# A nanobody against a Synechococcus DjlA N-terminal domain protein

The target is the co-chaperone DjlA N-terminal domain-containing protein from Synechococcus.

Target sequence: METGTAFAAIALAAVASDGVCTREEARALRRELEFRYPYTHMDESAMGTLFDQLLRRIREDGHGDLLTEAAGALDHQQQLTAFAVACNLVRSDYRTTPEEEAFLEDLARAMDLDAADRKTIPHVLTILYRDALQPHPASTGTAG

Starting nanobody, numbered sequentially along the chain like the target: EVQLVESGGGLVQAGGSLRLSCVASGIDIDKKYMAWYRQPPGNERDWVATIDDDDTNYADSVKGRFTVSRDNAKNTLYLQMNSLEPEDTATYYCWDFAEDIWGQGTLVTVSS

Predicted structure:
């Protein structure tokens, strides 16, 4: 598997992890790829063909074998980038579903990521996408 | 070039039925991940239904009333809409995930 196919496979599997891939998720996937080498050198037809092939593979085999093969095609720096992109793509509604958590665990395992990277990468993304300011509570809330 | 062209919209009485067509050219729709969306007047575009190979999913508001299907011989995706309600009034769009394209849409108006 070529590295460009491998990286796209991981990103696509992230947006497909809950079984329904919305147009909003398809747009998010493209934003993650469109400014990165090698996708800056690919036209729309080539990207479409790549996504069709990867979707068929996920449908037929599930994401597990695809993630293992894709992780094996990437070096460690590329794996970290792919993991960060996958983490960002599953955060579309500020919540991570059980399916999305399972996907990220499977991906981290396929890449043999150490505990520091597994914790640090999602944590930094959480920090990056907080609201700029926290709204003032209407009253002093009581945490139970 | 890849194109999707929706048709089959029109004016229909509440309780009626319509079948929308989405004819594809420049791609083969066999086994593709495709969807129907709709945009009610003055509102944002809403997801309606998805088909991935033979696996279908529907928005709660249309479950049991709408059916998505494809005819590979005609390279056409269908949306069968039954028991139509005034709330179903919208422009309906066919969408292809891999190409991230849709057509111009077809207007469905459901009168009470």

All structures and effects described here come from computer predictions of the interface, not from measurements.

## CDR3 and the target's Arg23

The first step, Asp100Tyr, is predicted to weaken binding. The nanobody's Asp100 forms a salt bridge with the target's Arg23 and rests against its Arg30, whereas the tyrosine variant has no reliable placement. Losing a negative charge between two arginines is the likely cost.

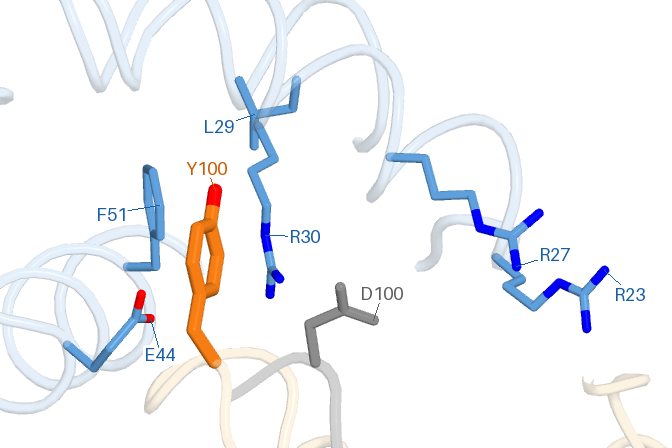
Asp100Tyr near the target's Arg23, Arg27 and Arg30, with the old side chain gray, the new one orange and target residues blue. Only one of the repeated predictions is pictured each time, with dashes for its possible hydrogen bonds; the description keeps to bonds found in a majority of the models.

## CDR1 and CDR2, from the target's Cys21 to Arg59

With Tyr33Trp, predicted affinity falls. The nanobody's Tyr33 hydrogen-bonds to the backbone of the target's Cys21, in a loop, and lies against both that residue and the helical Leu55. Tryptophan's larger ring may not fit this space, though the variant's pose is too uncertain to tell.

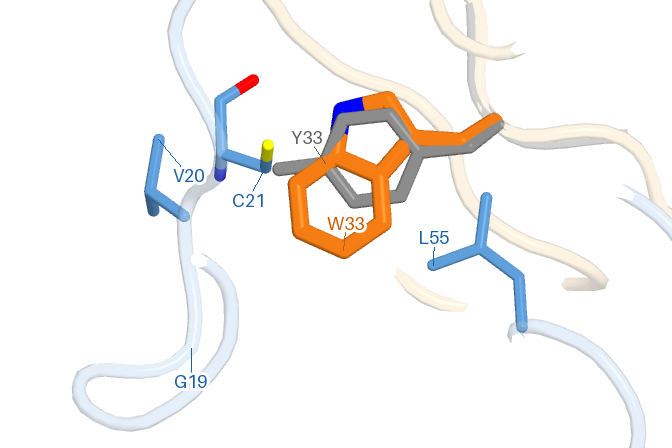
Tyr33Trp, laid onto the earlier pose, beside the target's Cys21 and Leu55.

Tyr33Asn with Asp52Glu ranks lower than the starting design, and no clear binding mode emerges. Asparagine probably cannot cover the surface that tyrosine does. The nanobody's Asp52 forms a salt bridge with the target's Arg59, and glutamate keeps the charge but holds it farther out. Either swap could be responsible.

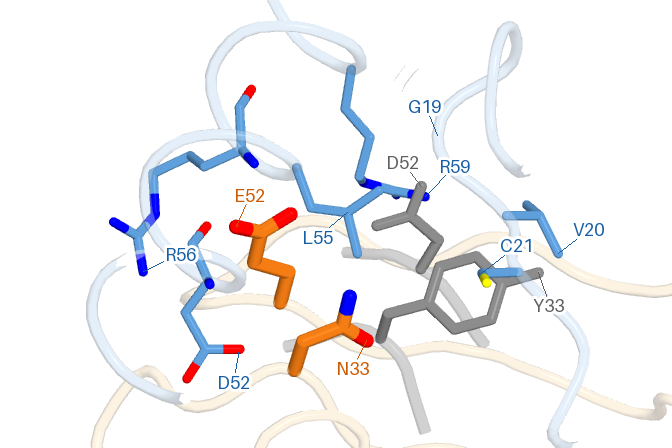
Tyr33Asn and Asp52Glu with the target's Cys21, Leu55 and Arg59.

Asp53Gly is predicted to strengthen binding, and this design becomes the current lead. In CDR2, Asp53 leans on the target's Arg59 without forming a salt bridge, while glycine only grazes it. Losing a contact does not explain the gain. Perhaps glycine relaxes the loop or eases crowding among its aspartates.

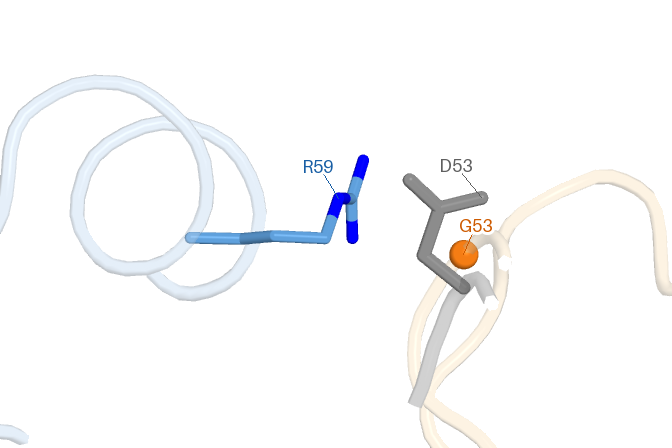
Asp53Gly next to the target's Arg59.

Tyr33Phe is expected to reduce affinity relative to the current lead, and leaves the pose unresolved. Phenylalanine keeps the ring that lies against the target's Cys21 and Leu55 but lacks the hydroxyl. This suggests that the hydrogen bond to the Cys21 backbone matters in its own right.

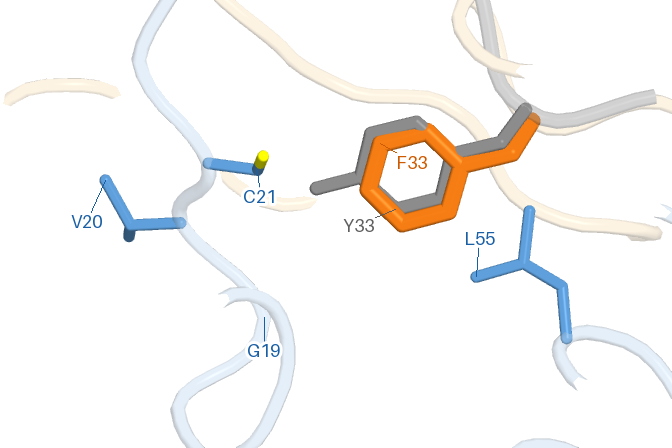
Tyr33Phe with the target's Gly19, Val20, Cys21 and Leu55.

## CDR1 and its neighbors at the target's Cys21, Arg23 and Leu55

Combining Tyr33Phe and Asp100Tyr ranks far lower than the current lead. The pair removes both the hydrogen bond to the target's Cys21 and the salt bridge to its Arg23, and the complex cannot be modelled with confidence. Each swap also ranks lower alone, so their costs plausibly add up.

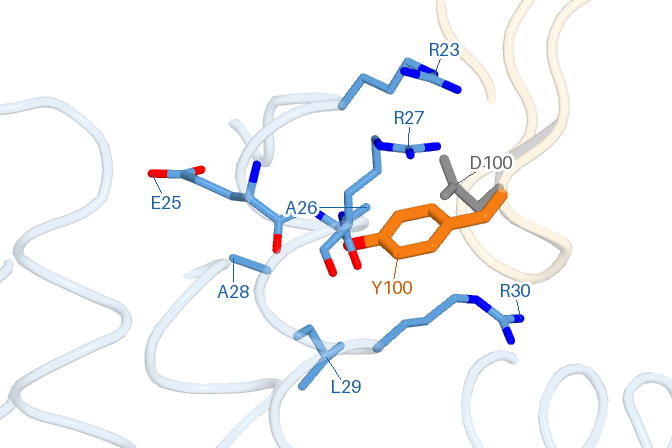
Asp100Tyr, overlaid on the earlier pose, near the target's Arg23, Arg27 and Arg30.

Predicted affinity falls sharply with Tyr33Leu and Phe97Gln. The nanobody's Phe97, in CDR3, sits in a hydrophobic patch formed by the target's Leu12, Cys21, Ala26 and Leu55. The variant has no dependable pose, but polar glutamine probably suits that patch poorly, and leucine cannot supply Tyr33's hydrogen bond.

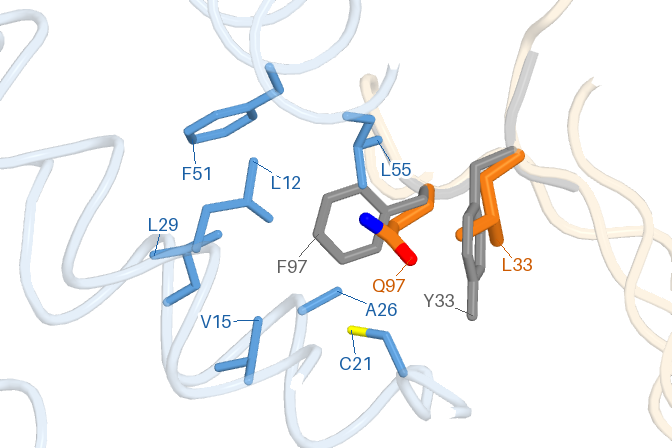
Phe97Gln and Tyr33Leu on the earlier pose, with the target's Leu12, Cys21, Ala26 and Leu55.

Tyr33Trp with Asp52Asn is predicted to bind much more weakly, with no settled orientation. Asparagine resembles the nanobody's Asp52 in shape but has no charge to pair with the target's Arg59. The drop is larger than for Tyr33Trp alone on the starting design, hinting that this salt bridge contributes.

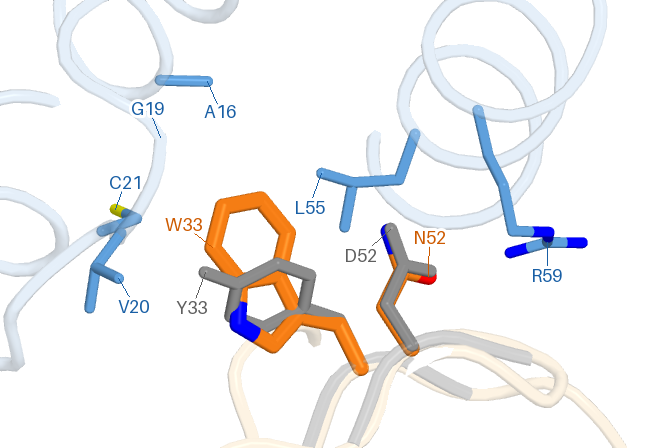
Tyr33Trp and Asp52Asn, superposed on the earlier pose, near the target's Cys21, Leu55 and Arg59.

Tyr33Phe paired with Asp100Gly is expected to reduce affinity greatly. The placement is again uncertain, and neither new residue can make its predecessor's polar link to the target's Cys21 or Arg23. Since glycine adds no bulk, the missing charge is a likelier common cause than size for the results at position 100.

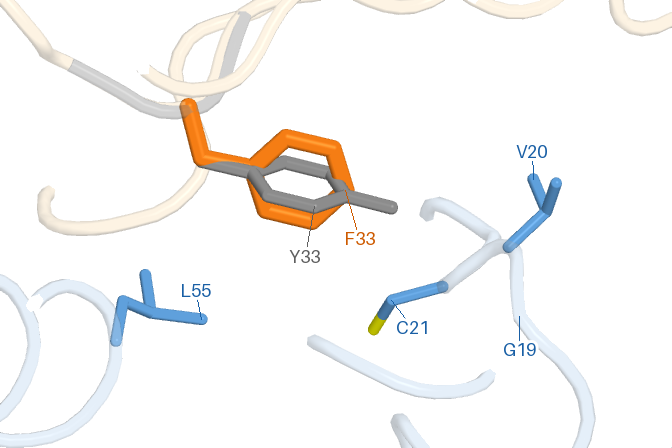
Tyr33Phe, set on the earlier pose, beside the target's Val20, Cys21 and Leu55.

## CDR3 across the target's helices

Ala98Ser with Glu99Gln is predicted to bind more tightly, and both swaps pass into the current lead. Like alanine, Ser98 hydrogen-bonds through its backbone to the target's Arg30 and packs against Gly48. It also turns simple packing on the target's Asp52 into hydrogen bonds with that residue's backbone and side chain.

Gln99 only brushes the target, much as glutamate does, but it removes a negative charge that lies near the target's Asp52 in the starting design. New hydrogen bonds and reduced repulsion are both plausible, and this step cannot separate them.

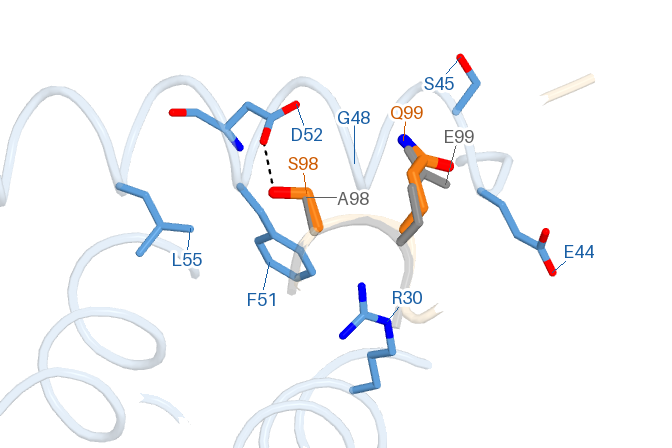
Ala98Ser and Glu99Gln with the target's Arg30, Glu44, Gly48 and Asp52.

Asp30Glu with Phe97Glu ranks far below the current lead and yields no trustworthy pose. The nanobody's Asp30, in CDR1, has no lasting contact with the target, so suspicion falls on position 97. Glutamate there would bury a charge against the target's Leu12, Cys21, Ala26 and Leu55.

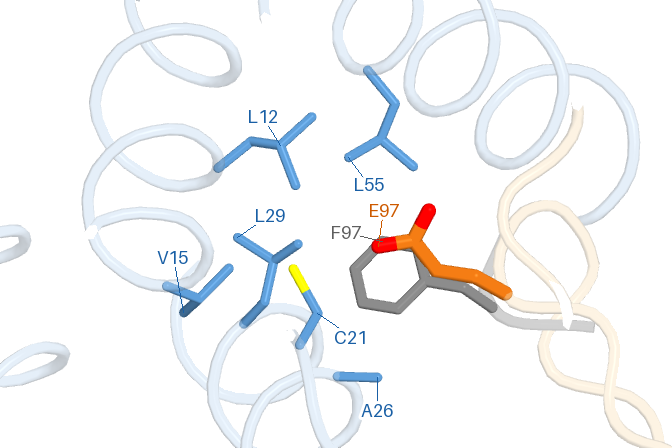
Phe97Glu, placed on the earlier pose, among the target's Leu12, Cys21, Ala26 and Leu55.

Trp95Tyr is predicted to weaken binding substantially. The nanobody's Trp95 packs against the target's Arg23 and Ala26, while the smaller tyrosine scarcely reaches Ala26. Elsewhere, the nanobody's Tyr33 and Tyr37 gain hydrogen bonds to the target backbone at Gly19 and Cys21, respectively. However, Asn57 loses contact with the target's Val20, and Asp100 loses its salt bridge to Arg23. The broad tryptophan ring therefore seems to set how the whole nanobody sits.

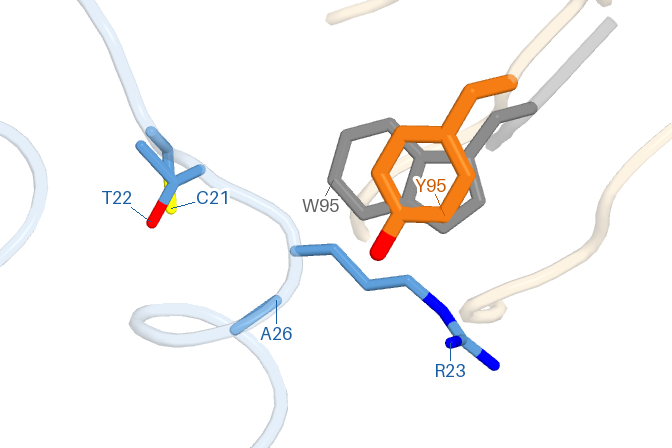
Trp95Tyr against the target's Cys21, Thr22, Arg23 and Ala26.

With Gln99Ala and Asp100Trp, predicted affinity drops steeply and the pose becomes unclear. Gln99 makes only glancing contacts, so the likelier cause is replacing Asp100, the partner of the target's Arg23, with a large neutral ring.

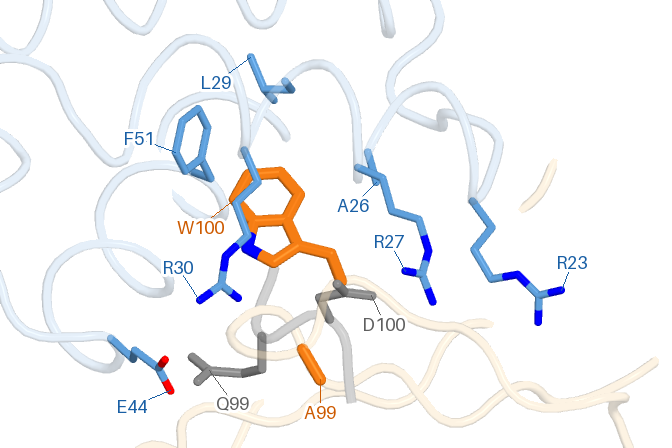
Asp100Trp and Gln99Ala near the target's Arg23, Arg27, Arg30 and Glu44.

## Where CDR1 and CDR3 meet the target

Tyr33Thr with Phe97Asp is expected to reduce affinity severely. Both original rings touch the target's Cys21 and Leu55, and without them no convincing arrangement appears. Threonine's hydroxyl is probably too close to its own backbone to substitute for tyrosine's, while aspartate brings charge to a nonpolar surface.

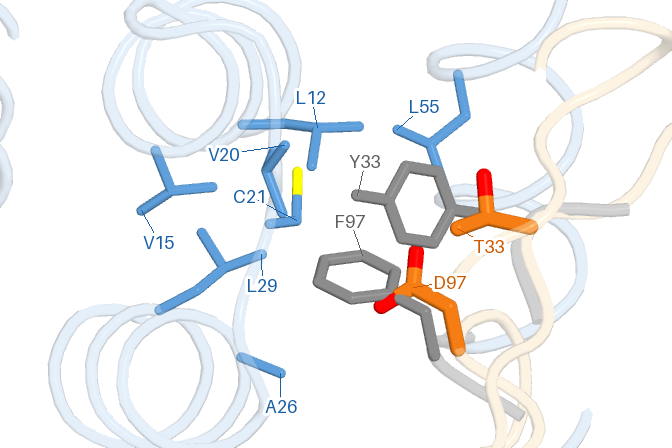
Phe97Asp and Tyr33Thr, laid over the earlier pose, with the target's Leu12, Cys21 and Leu55.

Tyr33Glu with Ser98Phe ranks much lower, and the nanobody cannot be placed reliably. Glutamate would put a charge beside the target's Leu55. Phenylalanine lacks serine's hydroxyl for bonding to the target's Asp52 and may crowd the helix at Gly48. Their separate costs are unknown.

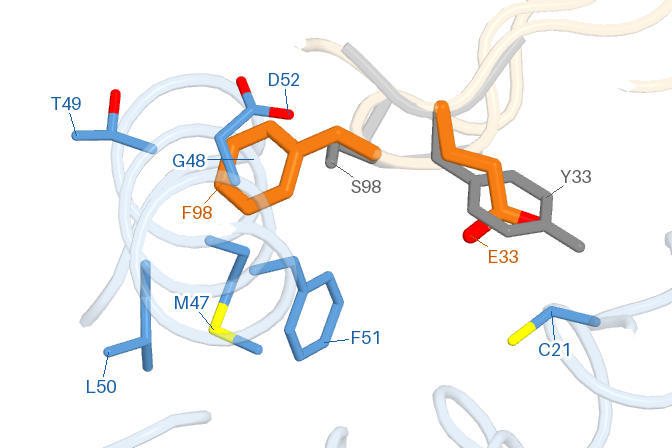
Ser98Phe and Tyr33Glu on the earlier pose, near the target's Cys21, Gly48 and Asp52.

Tyr33Arg with Asp100Asn is predicted to bind far more weakly, without a well-defined pose. Arginine puts a flexible, charged chain where a ring meets the target's Cys21 and Leu55. Asparagine keeps roughly the shape of Asp100 but cannot form its salt bridge with Arg23.

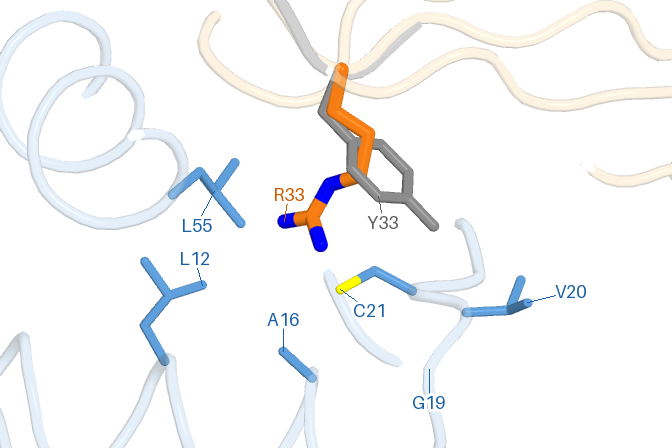
Tyr33Arg, overlaid on the earlier pose, by the target's Gly19, Cys21 and Leu55.

Predicted affinity rises with Asp28Thr and Phe97Leu, and both swaps are kept. Neither residue at position 28, in CDR1, touches the target steadily. Leu97 retains the packing on the target's Cys21, Ala26 and Leu55 and the backbone hydrogen bond to Arg30, but gives up Leu12. The contacts do not explain the gain, and neither swap is tested alone. Still, the patch appears to accept a smaller side chain that remains hydrophobic.

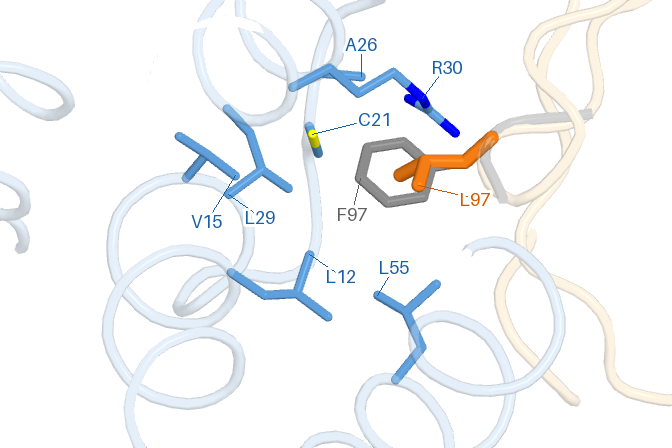
Phe97Leu among the target's Leu12, Cys21, Ala26, Arg30 and Leu55.

## The full interface

The best design carries Asp28Thr, Asp53Gly, Phe97Leu, Ala98Ser and Glu99Gln. It ranks far higher than the starting nanobody, although its predicted interface is only moderately confident.

Final sequence: EVQLVESGGGLVQAGGSLRLSCVASGITIDKKYMAWYRQPPGNERDWVATIDGDDTNYADSVKGRFTVSRDNAKNTLYLQMNSLEPEDTATYYCWDLSQDIWGQGTLVTVSS

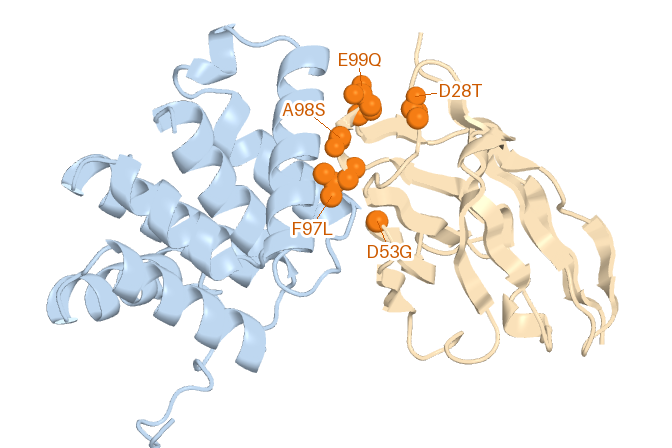
The whole final complex, with the target pale blue, the nanobody pale orange and side chains that differ from the start as orange spheres.

The predictions favor a nanobody with a hydrophobic center: Trp95 against the target's Thr22, Arg23 and Ala26, and leucine or phenylalanine at position 97 against its Cys21, Ala26 and Leu55. Beside them, Tyr33 supplies both a ring for packing and a hydroxyl for the backbone of the target's loop at Gly19 and Cys21.

Around that center, they favor acids facing the target's arginines, with Asp100 at Arg23 and Arg27 and the nanobody's Asp52 at Arg59, next to a glycine at position 53. Near the target's own Asp52, they favor a small hydrogen-bonding Ser98 together with a neutral Gln99.

The changes to avoid, on the same predicted evidence, are replacing Tyr33, shrinking Trp95 and removing the charge at position 100. Polar or charged residues at 97, bulk at 98 and replacements for the nanobody's Asp52 also look unfavorable, though these appear only alongside other swaps.